# Side-chain swaps in a minibinder against a Mycobacteriales nitroreductase

The surface that the binder covered on this Mycobacteriales nitroreductase ran from an N-terminal helix, rich in aromatic and basic side chains, across a tryptophan-bearing loop to a glycine-rich loop and another basic helix.

Target sequence: MSIWQWYQRKVNERTVKRIRNKSGTMWGMDMVILRTKGRKSGRQRETPLSWFAHDNGWLVVASVGGKGNPDWYANLAAHPDSVTVERHGGQPVPVTPVVLTGPEREAAWDAVVSAQPRYAKYQKKATREYPLVKLVSA

Starting 92-residue binder: GISRKELRAILTVMLKVLKKELKKLEKSGSDSKEAKKMIKLLKKEIKKTKKALKKIDTADLEKLIDAAIDISAFAEVHIAMTIEDLIEEANQ

Structure prediction before any mutation:
Amino acid sequence: MSIWQWYQRKVNERTVKRIRNKSGTMWGMDMVILRTKGRKSGRQRETPLSWFAHDNGWLVVASVGGKGNPDWYANLAAHPDSVTVERHGGQPVPVTPVVLTGPEREAAWDAVVSAQPRYAKYQKKATREYPLVKLVSA
Amino acid sequence: GISRKELRAILTVMLKVLKKELKKLEKSGSDSKEAKKMIKLLKKEIKKTKKALKKIDTADLEKLIDAAIDISAFAEVHIAMTIEDLIEEANQ
């Protein structure tokens, strides 16, 4: 594990602890803890994410992670049956991830940008279209 | 563990990024409650970053790491920048 992977893990751990123990919002953003199974390792991974309400699920954006998609996206693609969401004050719940495409993605993206206009700016600077994932209670 | 040199690099880029975000928000002229709250948060994180950089060579390394991690968590949540993004910014 590189020093920067170690550092990122420490940032994630601290943020997860704040969501779990202190508040479901951080700096004005609604937050959840996404738990995935590592694509290669098979180990449990906890990732703090901002989320948006969409229909009957949690909408999360794969907008973080440098040049490529974040590890949590690869993990849930590899192990879609091993995904849970935990809110502050709640129990972890199993969810089914649905990668949105076509008109449904367009509508969901409009909702994200409406809630947080800066996401349009992030997408404009990015070299890839961010995957948009709907997490539906199992 | 992470070295003082590595921490200086991260915190230097973080300061630049936080100042850029603050300037954008102040230039927007928004008077909303949310914008005012965010301006206060950005100023607080900038102050924390400056303080850590000022004592980067003298303060306890573990305390510097803790401060950097906390500031990085803020940047990830609010600015959508990970450590990988910050390192890439530093290398440009």

Nothing here was measured; every structure and outcome was a computed prediction. In each round, a script made swaps in the current lead, the best design so far. Residues belong to the binder unless labelled as the target's.

## Round 1: Ile69→Trp and Asp85→Met

Ile69, in helix 3, lay against target Tyr7, Lys10, Val11 and Arg14, while Asp85, in helix 4, hydrogen-bonded to the backbone of target Gly66. The swaps probably left the binder holding the target far less tightly. No reliable binding position emerged. Tryptophan may have been too bulky for that site, though either swap could have been responsible.

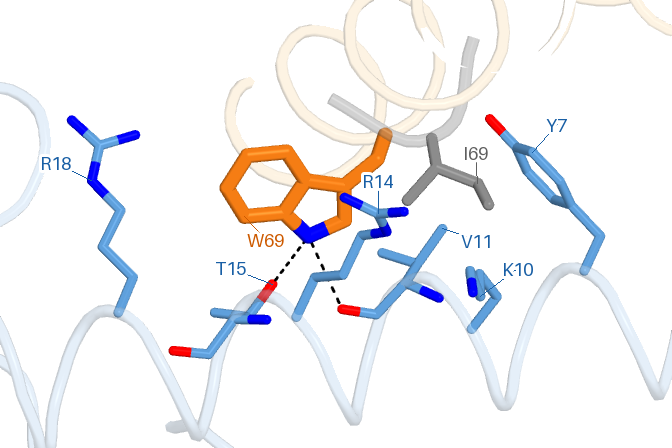
Ile69→Trp near target Tyr7, Lys10, Val11 and Arg14, with the old side chain gray, the new one orange and target residues blue. Throughout, dashed lines are the polar contacts of just the one model drawn; the discussion ignores those that don't recur across predictions.

## Round 2: Met14→Gln and Lys63→Glu

Neither Met14 (helix 1) nor Lys63 (helix 3) touched the target consistently. The variant was predicted to bind far less tightly than the current lead. The replacements made no lasting contact either, so the interface offered no explanation.

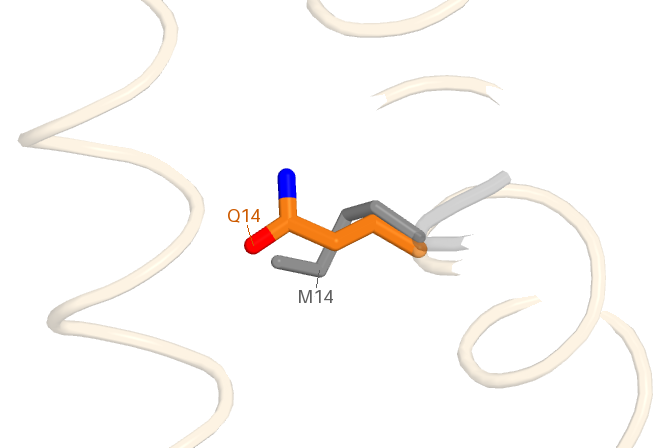
Met14→Gln, with no target residue near enough to draw.

## Round 3: Ala68→Thr and Glu84→Val

Ala68 (helix 3) rested on target Tyr7 and hydrogen-bonded to it through the backbone; Glu84 (helix 4) had no regular partner. The resulting complex was likely much looser than the current lead's. The binder could not be placed reliably. Both replacements are beta-branched, which may have strained their helices.

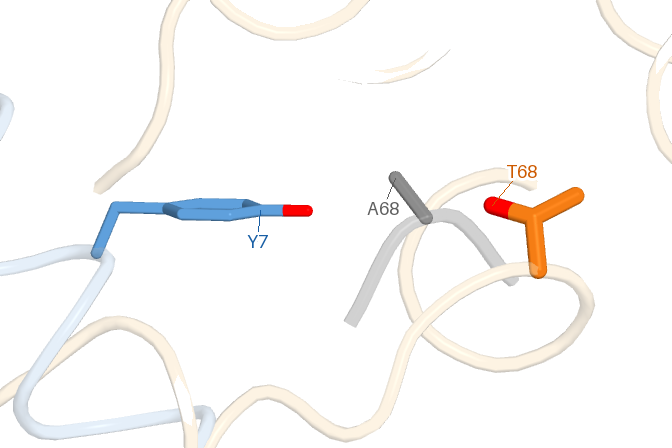
Ala68→Thr, overlaid on the earlier binding position beside target Tyr7.

## Round 4: Asp70→Pro, Ala73→Glu and Glu84→Lys

In helix 3, Asp70 formed a salt bridge with target Arg14 and Ala73 touched target Trp27; Glu84 had no regular partner. Predicted binding got much worse. The complex had no dependable arrangement. Proline could have broken the helix, or glutamate could have been a poor neighbour for the aromatic ring.

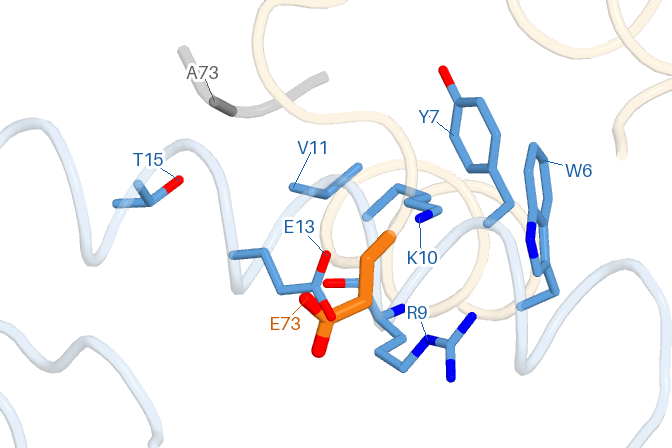
Ala73→Glu, overlaid on the earlier binding position, with target Tyr7, Lys10 and Val11.

## Round 5: Glu76→His and Val77→Ile

Late in helix 3, Glu76 hydrogen-bonded to target Gln8, and Val77 nestled among target Trp27, Met29 and Met31. The variant performed better in the predictions and became the current lead.

His76 kept the bond to target Gln8, added one to target Asn12 and touched target Val64. Ile77 reached target Thr15, Trp27, Met31 and Pro48. Its extra carbon may have filled this largely hydrophobic patch better, but the two contributions could not be separated.

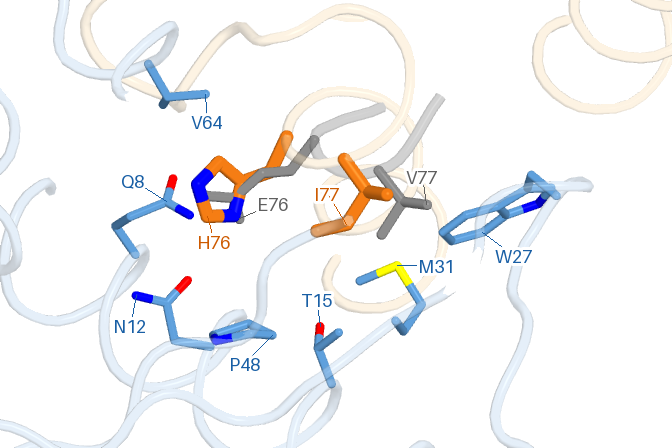
Val77→Ile and Glu76→His with target Gln8, Asn12, Trp27 and Met31.

## Round 6: Ile69→Glu and Ala73→Ile

Ile69 lay against target Tyr7, Val11 and Arg14, and Ala73 against target Trp27. The swaps were predicted to leave the binder far less tightly bound. Its position became uncertain, perhaps because glutamate brought charge into a nonpolar contact or isoleucine crowded the tryptophan.

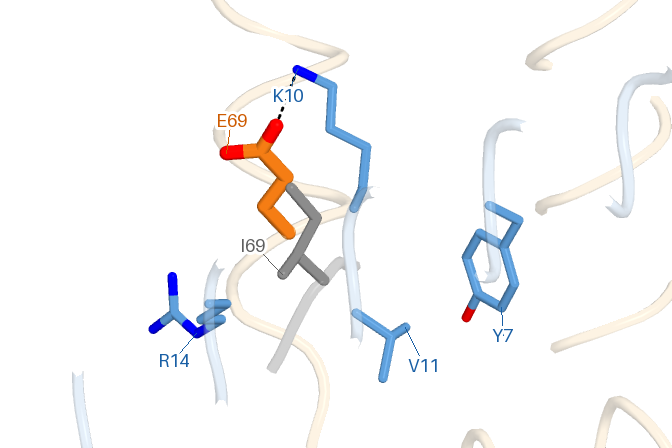
Ile69→Glu with target Tyr7, Lys10, Val11 and Arg14.

## Round 7: Ala68→Ser

The backbone of Ala68 hydrogen-bonded to target Tyr7. Taken alone, this swap was expected to make binding far weaker than the current lead's. Ser68 added a second bond to that tyrosine, while His76 lost its bond to target Asn12. Like threonine, serine is more polar and less helix-favoring than alanine, which may have outweighed the added bond.

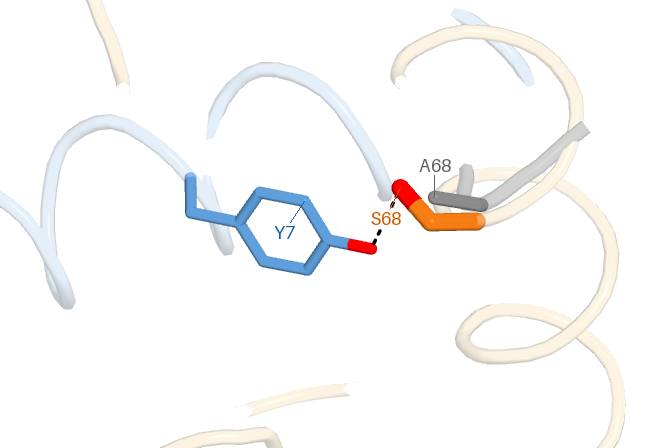
Ala68→Ser beside target Tyr7.

## Round 8: His76→Met, His78→Gln and Ala80→Gly

His76 hydrogen-bonded to target Gln8 and Asn12. His78 (helix 3) contacted target Trp27, Met29, Arg118 and Tyr122, and Ala80, in the following loop, leaned on target Tyr122. The new complex was likely tighter, and all three swaps were carried forward.

Met76 settled against target Val11 and Thr15. Gln78 kept histidine's hydrogen bond to the backbone of target Trp27 and added a side-chain bond to target Arg118. Gly80 skimmed the target's Ser63–Gly66 loop. Nonpolar packing, an amide suited to arginine and a more flexible turn could each have helped.

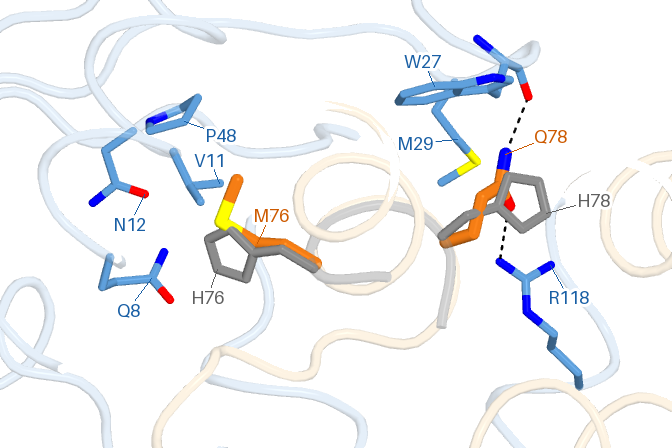
His78→Gln and His76→Met with target Gln8, Val11, Trp27 and Arg118.

## Round 9: Asp66→Lys

Asp66 (helix 3) formed a salt bridge with target Arg14. With this swap, modelled binding got much worse. Lys66 only grazed the arginine, suggesting that a useful attraction had given way to repulsion.

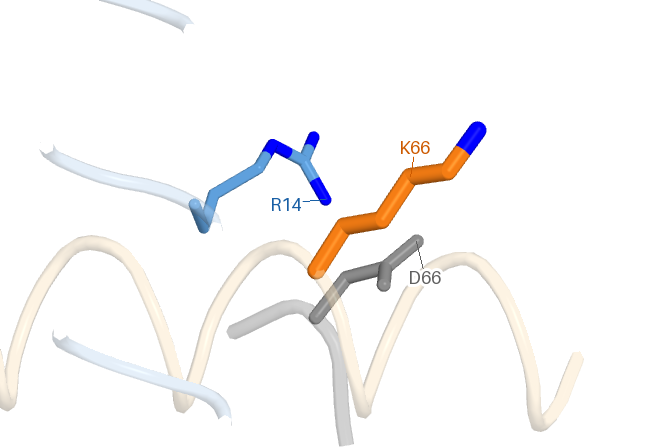
Asp66→Lys beside target Arg14.

## Round 10: Ile77→Ala and Met81→Gln

Ile77 sat among target Met26, Trp27, Met29 and Met31, and loop residue Met81 touched target Gly65. The variant was predicted to perform worse than the current lead. Ala77 reached only target Trp27, while Gln81 hydrogen-bonded to the backbones of target Val61 and Ser63. Those bonds plausibly failed to repay the lost hydrophobic packing.

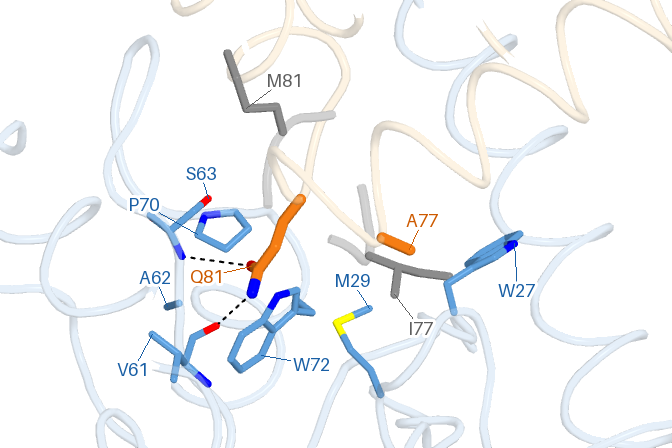
Ile77→Ala and Met81→Gln with target Trp27, Met29, Val61 and Ser63.

## Round 11: Ile79→Leu

Ile79, at the end of helix 3, only brushed target Val64 and Tyr122. The swap probably left the binder gripping the target more tightly, and it was kept.

Leu79 made equally faint contact, but new interactions appeared elsewhere. Gly80 formed a backbone-to-backbone hydrogen bond with target Val64, Asp85 bonded to target Ser63, and Ala9 met target Trp4. Leucine branches farther from the backbone and suits helices better, so it may have helped the adjoining loop settle.

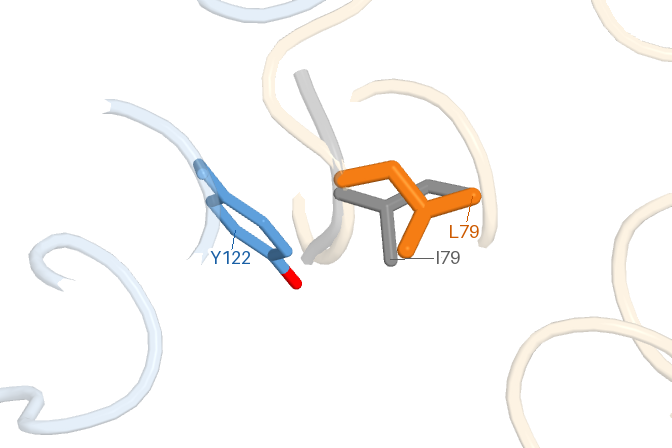
Ile79→Leu beside target Tyr122.

## Round 12: Met38→Tyr and Met81→Phe

Met38 (helix 2) rested on target Arg118, and Met81 on target Gly65. The variant was expected to bind less tightly than the current lead. Both rings kept those partners and Phe81 added target Gly66, but Ile77 lost target Met26 and Met29. The rigid rings may have nudged the binder away from that patch.

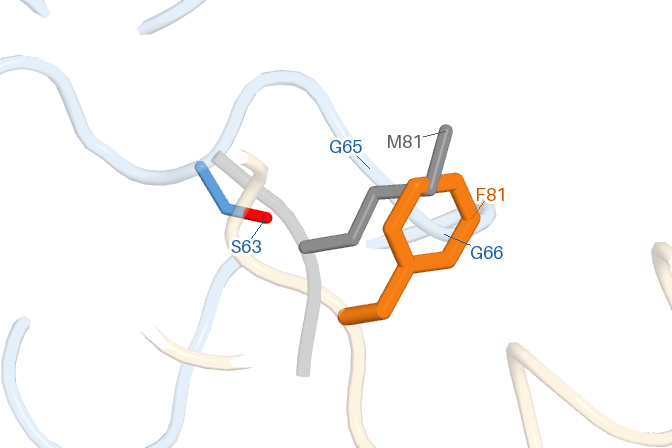
Met81→Phe with target Ser63, Gly65 and Gly66.

## Round 13: Ser72→Tyr

Ser72 (helix 3) touched target Tyr7 and hydrogen-bonded to it. The complex bearing tyrosine was likely far looser than the current lead's. Tyr72 lay against target Tyr7 and Val11 but bonded to target Gln8 instead, and the binder shifted. The ring apparently could not fit where the small hydroxyl had.

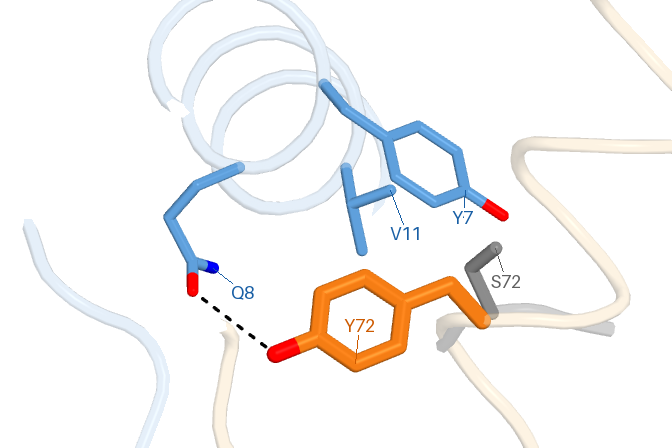
Ser72→Tyr with target Tyr7, Gln8 and Val11.

## Round 14: Ser72→Phe, Met76→Gly and Gln78→His

Ser72 bonded to target Tyr7, Met76 touched target Val11, and Gln78 bonded to target Trp27 and Arg118. Computed binding got much worse. Phe72 met target Tyr7 and Val11 without a hydrogen bond, Gly76 held no lasting contact, and His78 lacked the side-chain bond to target Arg118. Any of these losses could have mattered.

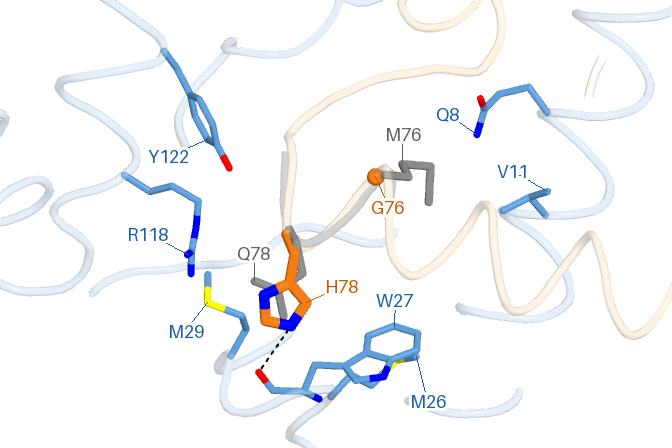
Gln78→His and Met76→Gly with target Val11, Trp27, Arg118 and Tyr122.

## Round 15: Phe74→Glu, Met76→Val and Leu79→His

In helix 3, Phe74 lay on target Trp27, Met76 touched target Val11, and Leu79 brushed target Val64 and Tyr122. In the predictions, the variant performed far worse than the current lead. The binder moved: Glu74 formed salt bridges with target Arg18 and Lys22, Val76 met target Thr15 and Met31, and His79 grazed target Arg118. The new charge pairs seemingly could not replace the original packing.

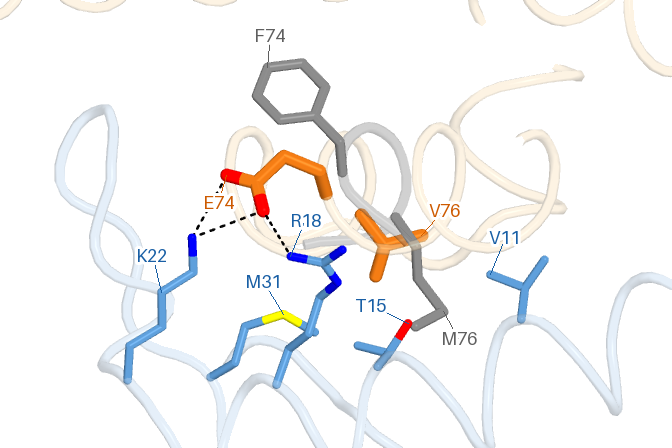
Met76→Val and Phe74→Glu with target Thr15, Arg18, Lys22 and Met31, the old binder overlaid on the new position.

## Round 16: Glu88→Ile

Glu88 (helix 4) made only glancing contact with target Lys67. The swap left predicted binding about as tight as before and was not kept. Ile88 was similarly distant, suggesting that this peripheral position contributed little.

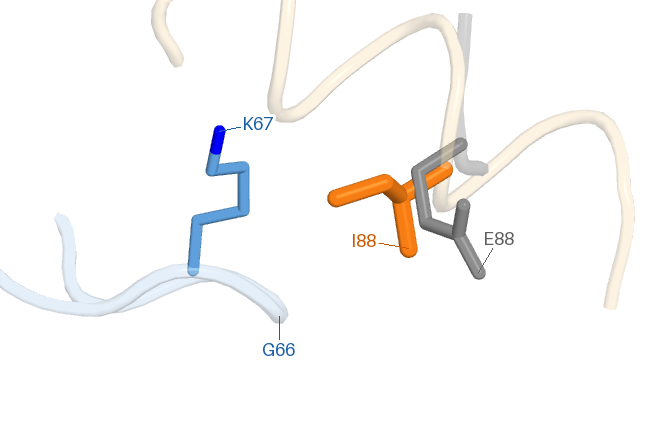
Glu88→Ile near target Gly66 and Lys67.

## Round 17: Ser72→Ala

The hydroxyl of Ser72 bonded to target Tyr7. Taken alone, the alanine variant was predicted to bind less tightly than the current lead. Ala72 touched target Tyr7 and Val11 but could not form that bond. All three replacements here lost it, suggesting that serine offered more than small size.

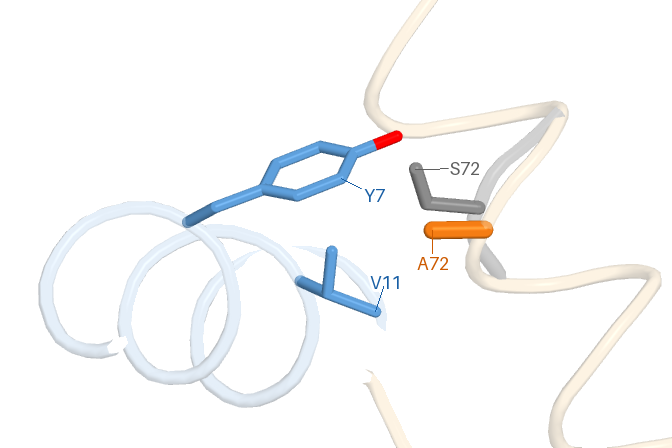
Ser72→Ala with target Tyr7 and Val11.

## Round 18: Lys24→Glu

Lys24 (helix 1) sat near another positive charge, target Lys125. The resulting complex was likely about as tight as the current lead's, and the swap was not kept. Glu24 scarcely reached target Lys121 and Lys125. Water may have screened the charges at this edge.

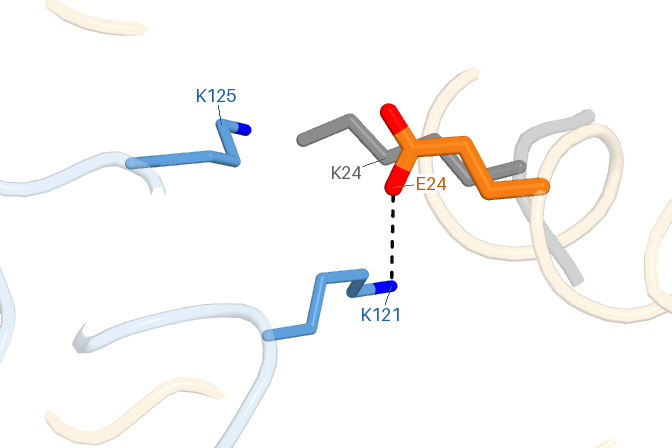
Lys24→Glu near target Lys121 and Lys125.

## The resulting design

The best design emerged from round 11: GISRKELRAILTVMLKVLKKELKKLEKSGSDSKEAKKMIKLLKKEIKKTKKALKKIDTADLEKLIDAAIDISAFAMIQLGMTIEDLIEEANQ

It carried Glu76→Met, Val77→Ile, His78→Gln, Ile79→Leu and Ala80→Gly. Its interface was modelled with confidence, and it was predicted to bind far better than the starting design.

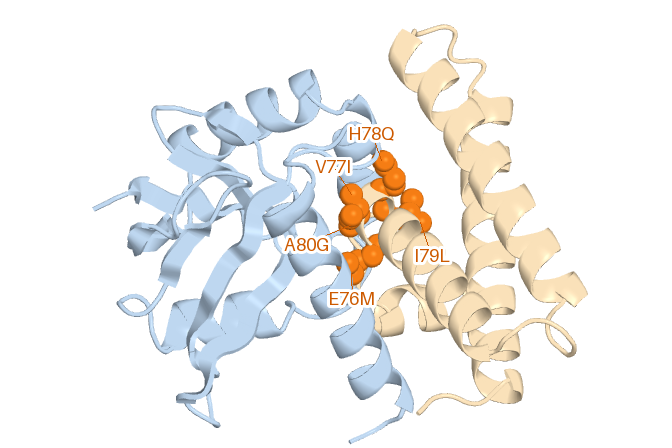
The whole final complex, with the target pale blue, the binder pale orange and side chains changed from the start as orange spheres.

## What this target wants from a binder

The predictions favored an interface carried by helix 3. Against target Tyr7 and Val11, they preferred small Ala68, aliphatic Ile69 and the compact hydroxyl of Ser72. Acidic Asp66 and Asp70 paired with target Arg14 and Arg18, respectively. Around target Trp27, the favored designs had nonpolar Ala73, Phe74 and Ile77, although these positions, like 69 and 70, were only changed in combination.

Farther along, the predictions favored hydrophobic Met76, hydrogen-bonding Gln78 and flexible Gly80 as a group, and Leu79 in its own right. Positions 24 and 88 tolerated the swaps tried.

The predictions argued against a positive charge at 66, a hydroxyl at 68, and a ring or a missing hydroxyl at 72. Combinations that shrank 77, charged the nonpolar face of helix 3 or put rings at 38 and 81 also fared poorly, even when they made new contacts.